Mutating a Two-Helix Minibinder Against a PepSY Domain Protein

Let's begin with a phenylalanine. It sits on a loop of our target, a PepSY domain-containing protein from a Gammaproteobacteria bacterium, and both helices of our 92-residue starting binder lean on it. To one side lies the target's N-terminal helix; to the other, strands and further loops. Every structure here is modelled, and every verdict on binding is a prediction from those models, not a measurement.

Here is the target: MRFKALLLTTLLASTQAMAIEFPQEVIESIDGTRVVAFISQKDIDAAGTWEPLRTPPPVTFSQALESVAAALAKRGVPTASIRLASAELKEFPHQPGHWHYLIRLKKGTDRSFPRFFVVLTSGKVVAAIMEPEAYK

And here is the starting binder: QEEEEELEELLIEIEMMIEMMQEILMEMEMLILEFYEEKDEKGDGGGDKMEELKEKLSELFENYYKLKDEVKELIEEFYEMIEELEEEEEEQ

That phenylalanine is the target's F22. Mutations are always in the binder, and each mutant is built from, and compared with, the best design so far.

1. We start with Y65K, in the binder's second helix. The tyrosine hydrogen-bonds to target E25 and rests against both E25 and F38. The mutant is predicted to bind far more weakly. It has no reliable docked model, so we cannot describe the lysine's contacts. A positive charge might seem to suit E25, but a flexible lysine probably cannot replace a ring that covers F38 while holding a hydroxyl in place.

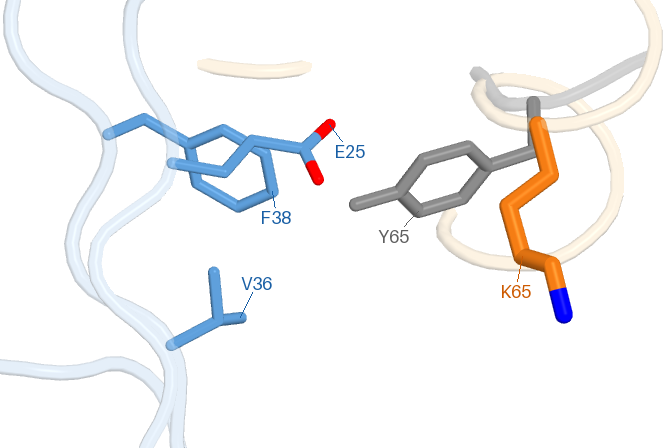
Y65K beside target E25, V36 and F38, with the old side chain gray, the new one orange and target residues blue. Only one of the repeated predictions is pictured each time, with dashes for its possible hydrogen bonds; the discussion ignores those that don't recur across predictions.

2. Next come E29D and I75F together. E29, in the first helix, has no lasting contact with the target; I75, in the second, lies against target F22. Predicted affinity is essentially unchanged. The aspartate grazes target I129, the phenylalanine settles on target I20, and binder D40 adds contacts with target S112. Trading one hydrophobic partner for another may be an even exchange. We keep neither mutation.

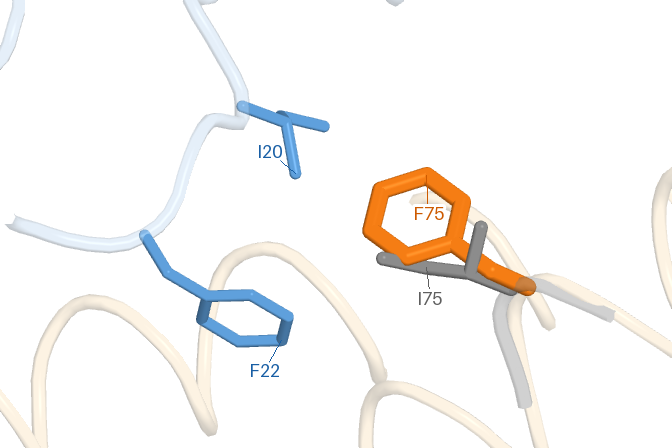
I75F with target I20 and F22.

3. This mutant combines L57S and K68L in the second helix. L57 touches target Y135, while K68 lies along target F22 and forms a salt bridge with target E25. Computed binding goes down sharply, and no dependable pose emerges. Serine gives up hydrophobic surface and leucine gives up a charge. Either loss could be responsible, and this pair cannot tell us which.

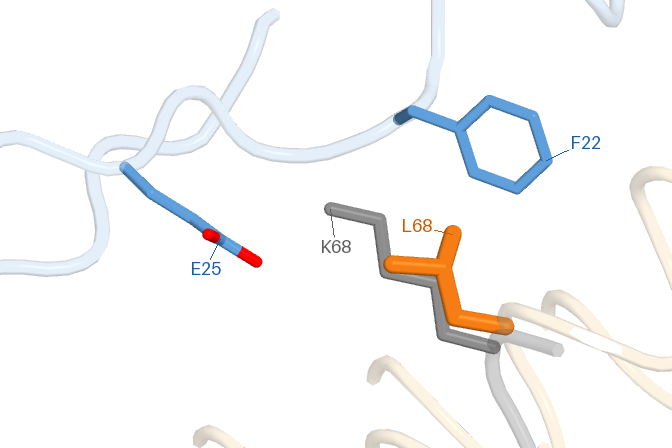
K68L with target F22 and E25.

4. Now take L33D, where the first-helix leucine rests against target R75. The mutant ranks about level with the starting design. The aspartate makes a salt bridge with R75, but binder D40 loses its hydrogen bond to the backbone of target S112, and binder L57 leaves target Y135. Those losses, or the cost of stripping water from the charges, may cancel the gain. Leucine stays.

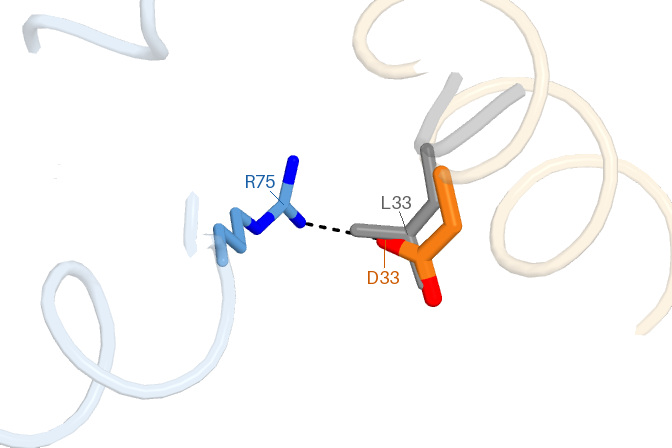
L33D with target R75.

5. E89R reverses a charge near the end of the second helix, where the glutamate touches target K4. Computed binding hardly moves. The arginine lies against target M1 instead. A long side chain near the ends of both chains can probably find another resting place at little cost. We retain the glutamate.

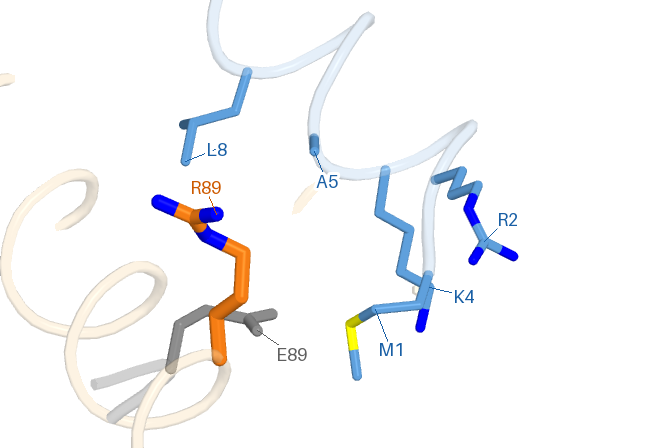
E89R with target M1, R2, K4, A5 and L8.

6. With L25M we turn to the middle of the first helix, where leucine contacts target P23 and F38. Predicted affinity stays about the same. Methionine keeps both partners and reaches target S40, and binder M28, Y36 and F61 pick up contacts too. Apparently either hydrophobic side chain serves here, and extra touches need not add up to an advantage. We stay with leucine.

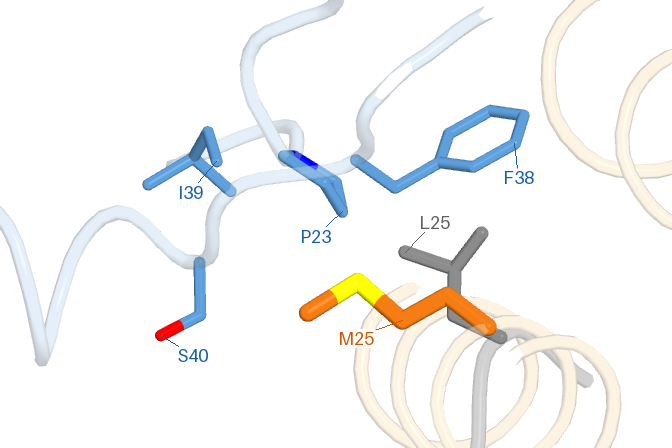
L25M with target P23, F38, I39 and S40.

7. E3Q removes a charge at the start of the binder, where glutamate only brushes target K4. The mutant is predicted to bind about as well as before. Glutamine has no persistent contact, and binder I75 slips off target F22. The original contact was probably too faint to matter, and we leave E3 in place.

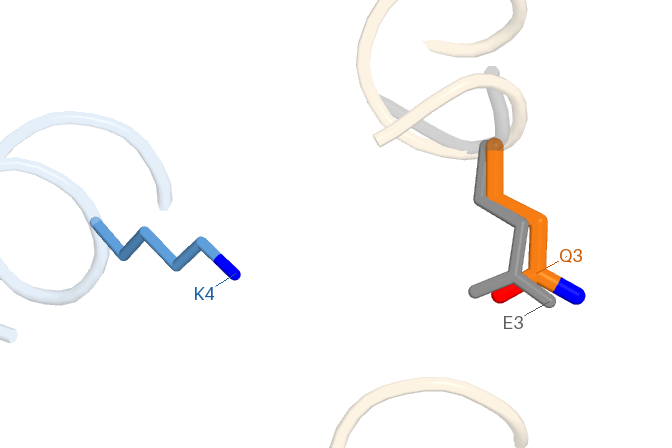
E3Q with target K4.

8. Q22N shortens a first-helix side chain that makes no regular contact with the target. This mutant is predicted to bind more tightly, and it becomes the best design so far. Asparagine just brushes target P23, which hardly explains the gain. Perhaps a shorter side chain sits more easily beside that loop, but that is a guess.

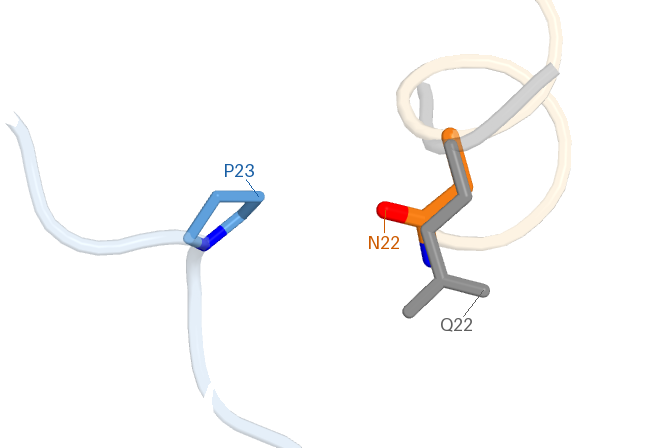
Q22N with target P23.

9. F78Y adds a hydroxyl to a second-helix ring that, in the current model, only grazes target T15. The ranking is much the same. Tyrosine sits more fully against T15, while binder I32 and S58 lose touch with target I129 and P132, respectively. No new hydrogen bond appears, so the hydroxyl seems to have little to do. We keep phenylalanine.

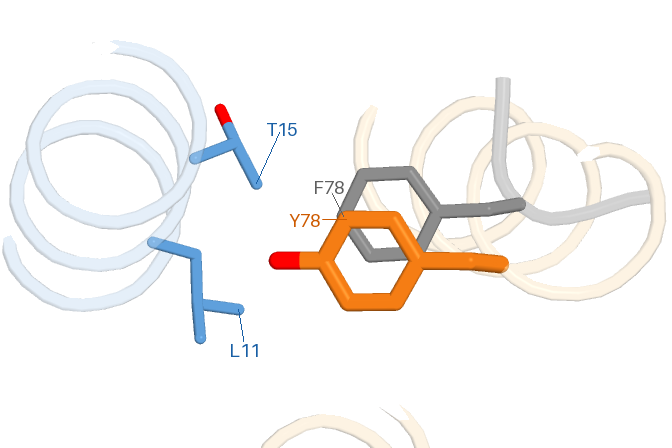
F78Y with target L11 and T15.

10. Back in the first helix, E8D trims a glutamate that lightly touches target L7 and L11. Predicted affinity holds steady. Aspartate makes no lasting contact, and elsewhere binder I82 gains target L11 while binder Q92 loses target M1. An acid at the edge of a leucine-rich surface probably contributes little at either length, and E8 remains.

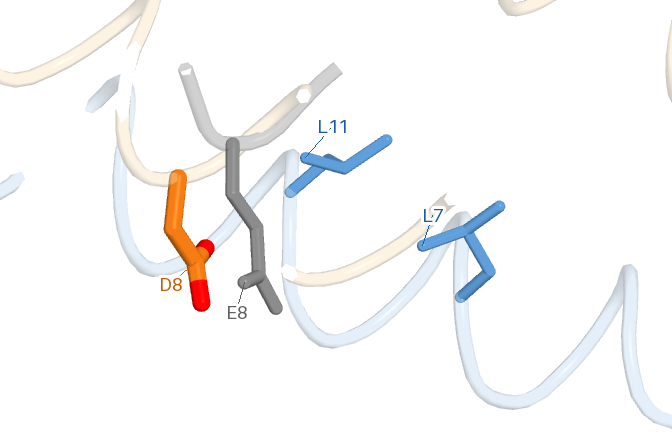
E8D with target L7 and L11.

11. K72L brings us back to target F22, which this second-helix lysine lies against. Predicted affinity decreases, so we keep the lysine. Leucine still touches F22, and the contacts offer no clear explanation. Possibly lysine's long chain fits the ring better, or its charge is useful near this acidic stretch of the target.

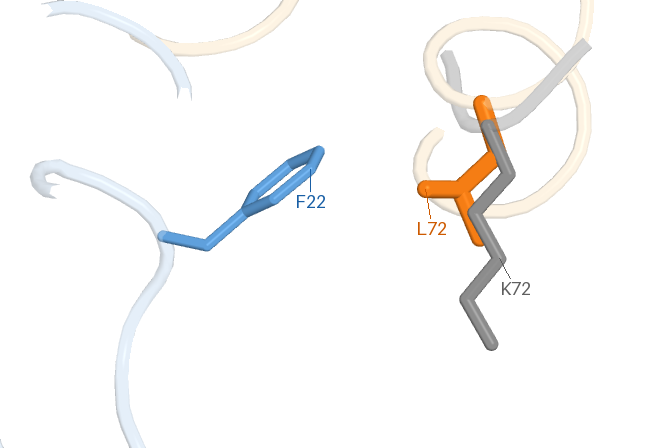
K72L with target F22.

12. Consider D40V, at the far end of the first helix. The aspartate forms a salt bridge with target R111 and hydrogen-bonds to both the backbone and side chain of target S112. The mutant is predicted to bind worse. Valine merely skims target R75 and R111, and binder F35 loses target M130. With no charge and no side-chain hydrogen-bond acceptor, valine is probably a poor match for this polar loop. Aspartate stays.

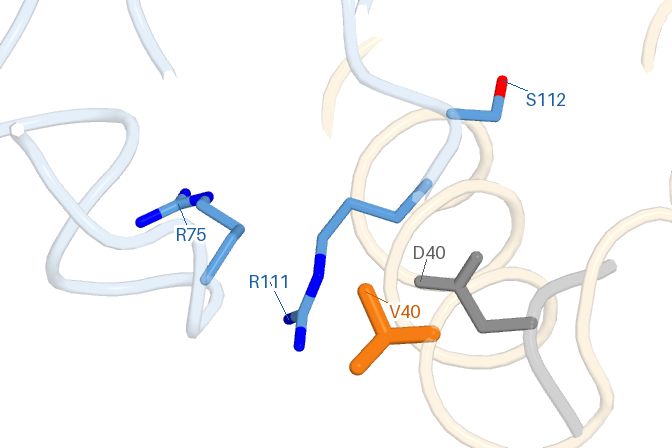
D40V with target R75, R111 and S112.

13. Here N22A comes with I82V. The asparagine is in faint contact with target P23, and the second-helix isoleucine with target L8. Computed binding goes up, and we carry both mutations forward. Alanine has no regular target contact, valine sits more firmly against L8, and several contacts shift elsewhere. Valine may fit the target's helix more neatly, and alanine continues the shortening at position 22, but we cannot assign the gain to either.

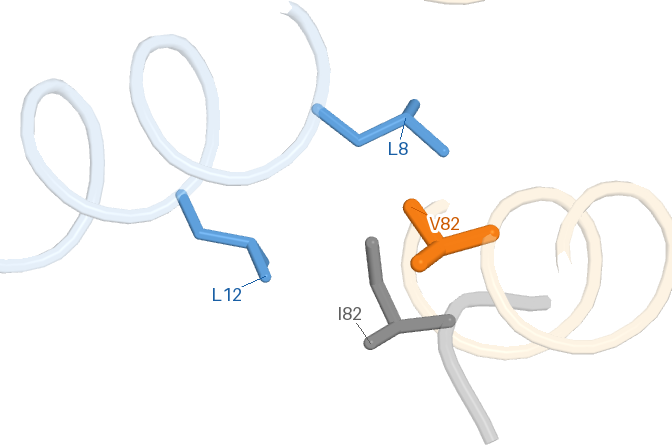
I82V with target L8 and L12.

14. I32D puts a charge into the first helix, in place of an isoleucine that now rests on target Y135. Predicted affinity increases greatly, making this the best design so far. Aspartate contacts target I129 and hydrogen-bonds to the backbone of target M130. Nearby, binder M28 reaches target F38 and binder E29 reaches I129, while binder F35 and K54 let go of Y135. The likely reason is that the carboxylate satisfies a backbone NH, which isoleucine's side chain cannot do, and helps seat the target's C-terminal loop.

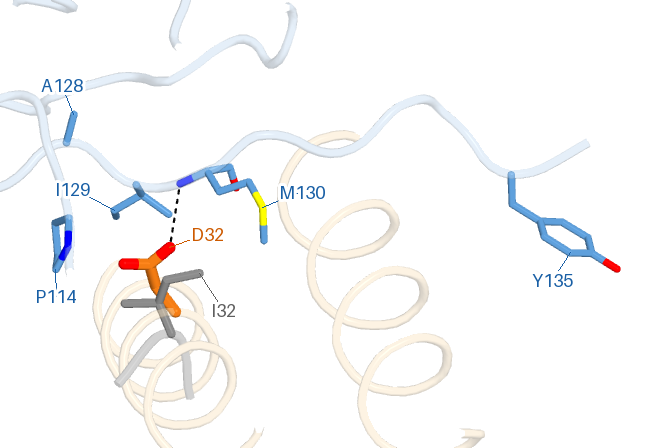
I32D with target P114, A128, I129, M130 and Y135.

15. S58A removes a second-helix hydroxyl that hydrogen-bonds to the backbone of target E133. The mutant ranks about the same. Alanine nestles against target P132 and A134, and binder M28 loses target F38. Nonpolar contact may make up for the missing bond, which suggests that backbone hydrogen bonds are not all equally valuable. We keep serine.

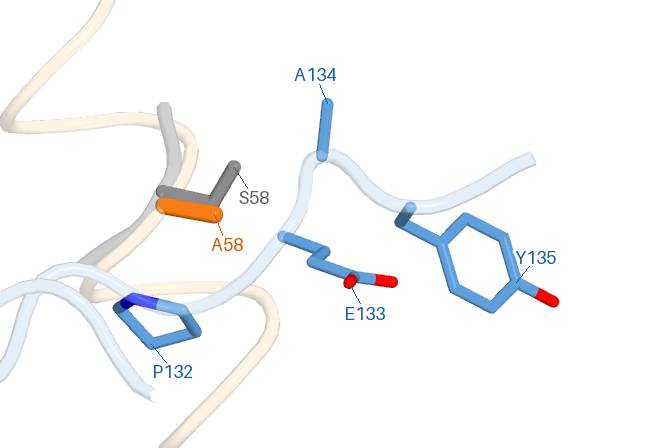
S58A with target P132, E133, A134 and Y135.

16. This mutant pairs S58A with E62K. The serine bonds to the backbone of target E133, and the glutamate, one turn along, grazes target A134. Computed binding shows no real change. Alanine touches target P132, and lysine finds no stable partner. Since S58A alone is also neutral, the charge at position 62 seems to matter little. Neither mutation is adopted.

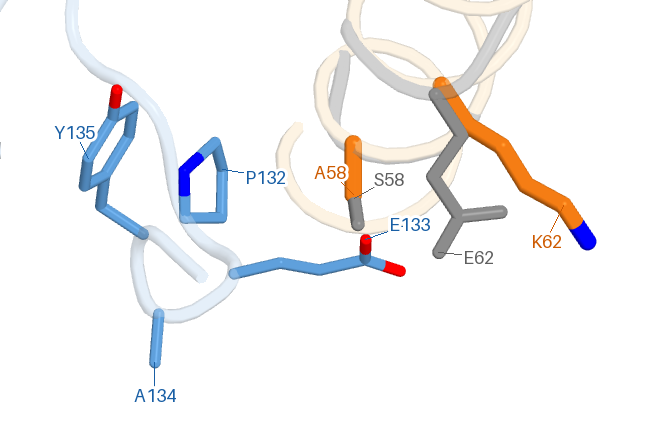
S58A and E62K with target P132, E133, A134 and Y135.

The best design overall is mutant 14, which differs from the start by Q22A, I32D and I82V. It is predicted to bind far more tightly than the starting binder, and its interface is modelled with confidence.

Here is its sequence: QEEEEELEELLIEIEMMIEMMAEILMEMEMLDLEFYEEKDEKGDGGGDKMEELKEKLSELFENYYKLKDEVKELIEEFYEMVEELEEEEEEQ

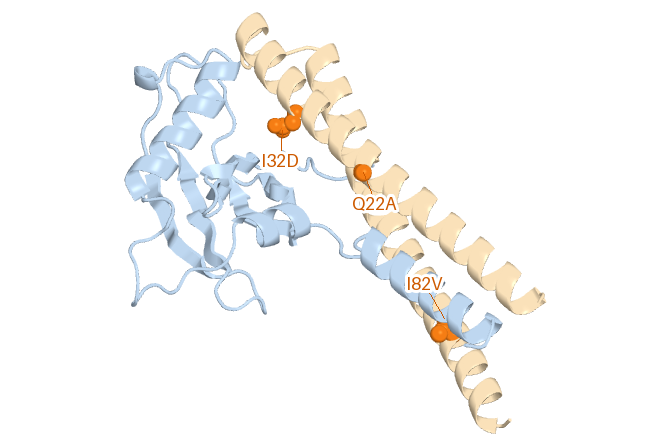
The whole final complex, with the target pale blue, the binder pale orange and the side chains that differ from the start as orange spheres.

So what does this target want? The predictions favor a few well-placed polar groups on a broad hydrophobic face. They favor aspartate at binder position 32, meeting the backbone of target M130, and aspartate at 40, engaging target R111 and S112. They favor tyrosine at 65, bonded to target E25, and lysine over leucine at 72, against target F22. Binder L57 and K68 are best kept, although we only see them changed together.

In the final model, binder L25, M28, F61 and Y64 cover target F38, binder M21 and V71 join the lysines on target F22, and binder F78, Y79, V82 and L85 line the target's N-terminal helix. Most of these go untested. A short side chain seems preferred at binder position 22, while the substitutions tried at 3, 8, 25, 33, 58, 78 and 89 make little predicted difference.

The predictions argue against replacing Y65 with lysine, putting valine at 40 or leucine at 72, and combining L57S with K68L. They also warn against assuming that a new salt bridge or a greasier side chain will help. The largest computed gain comes from giving the target's backbone a polar partner.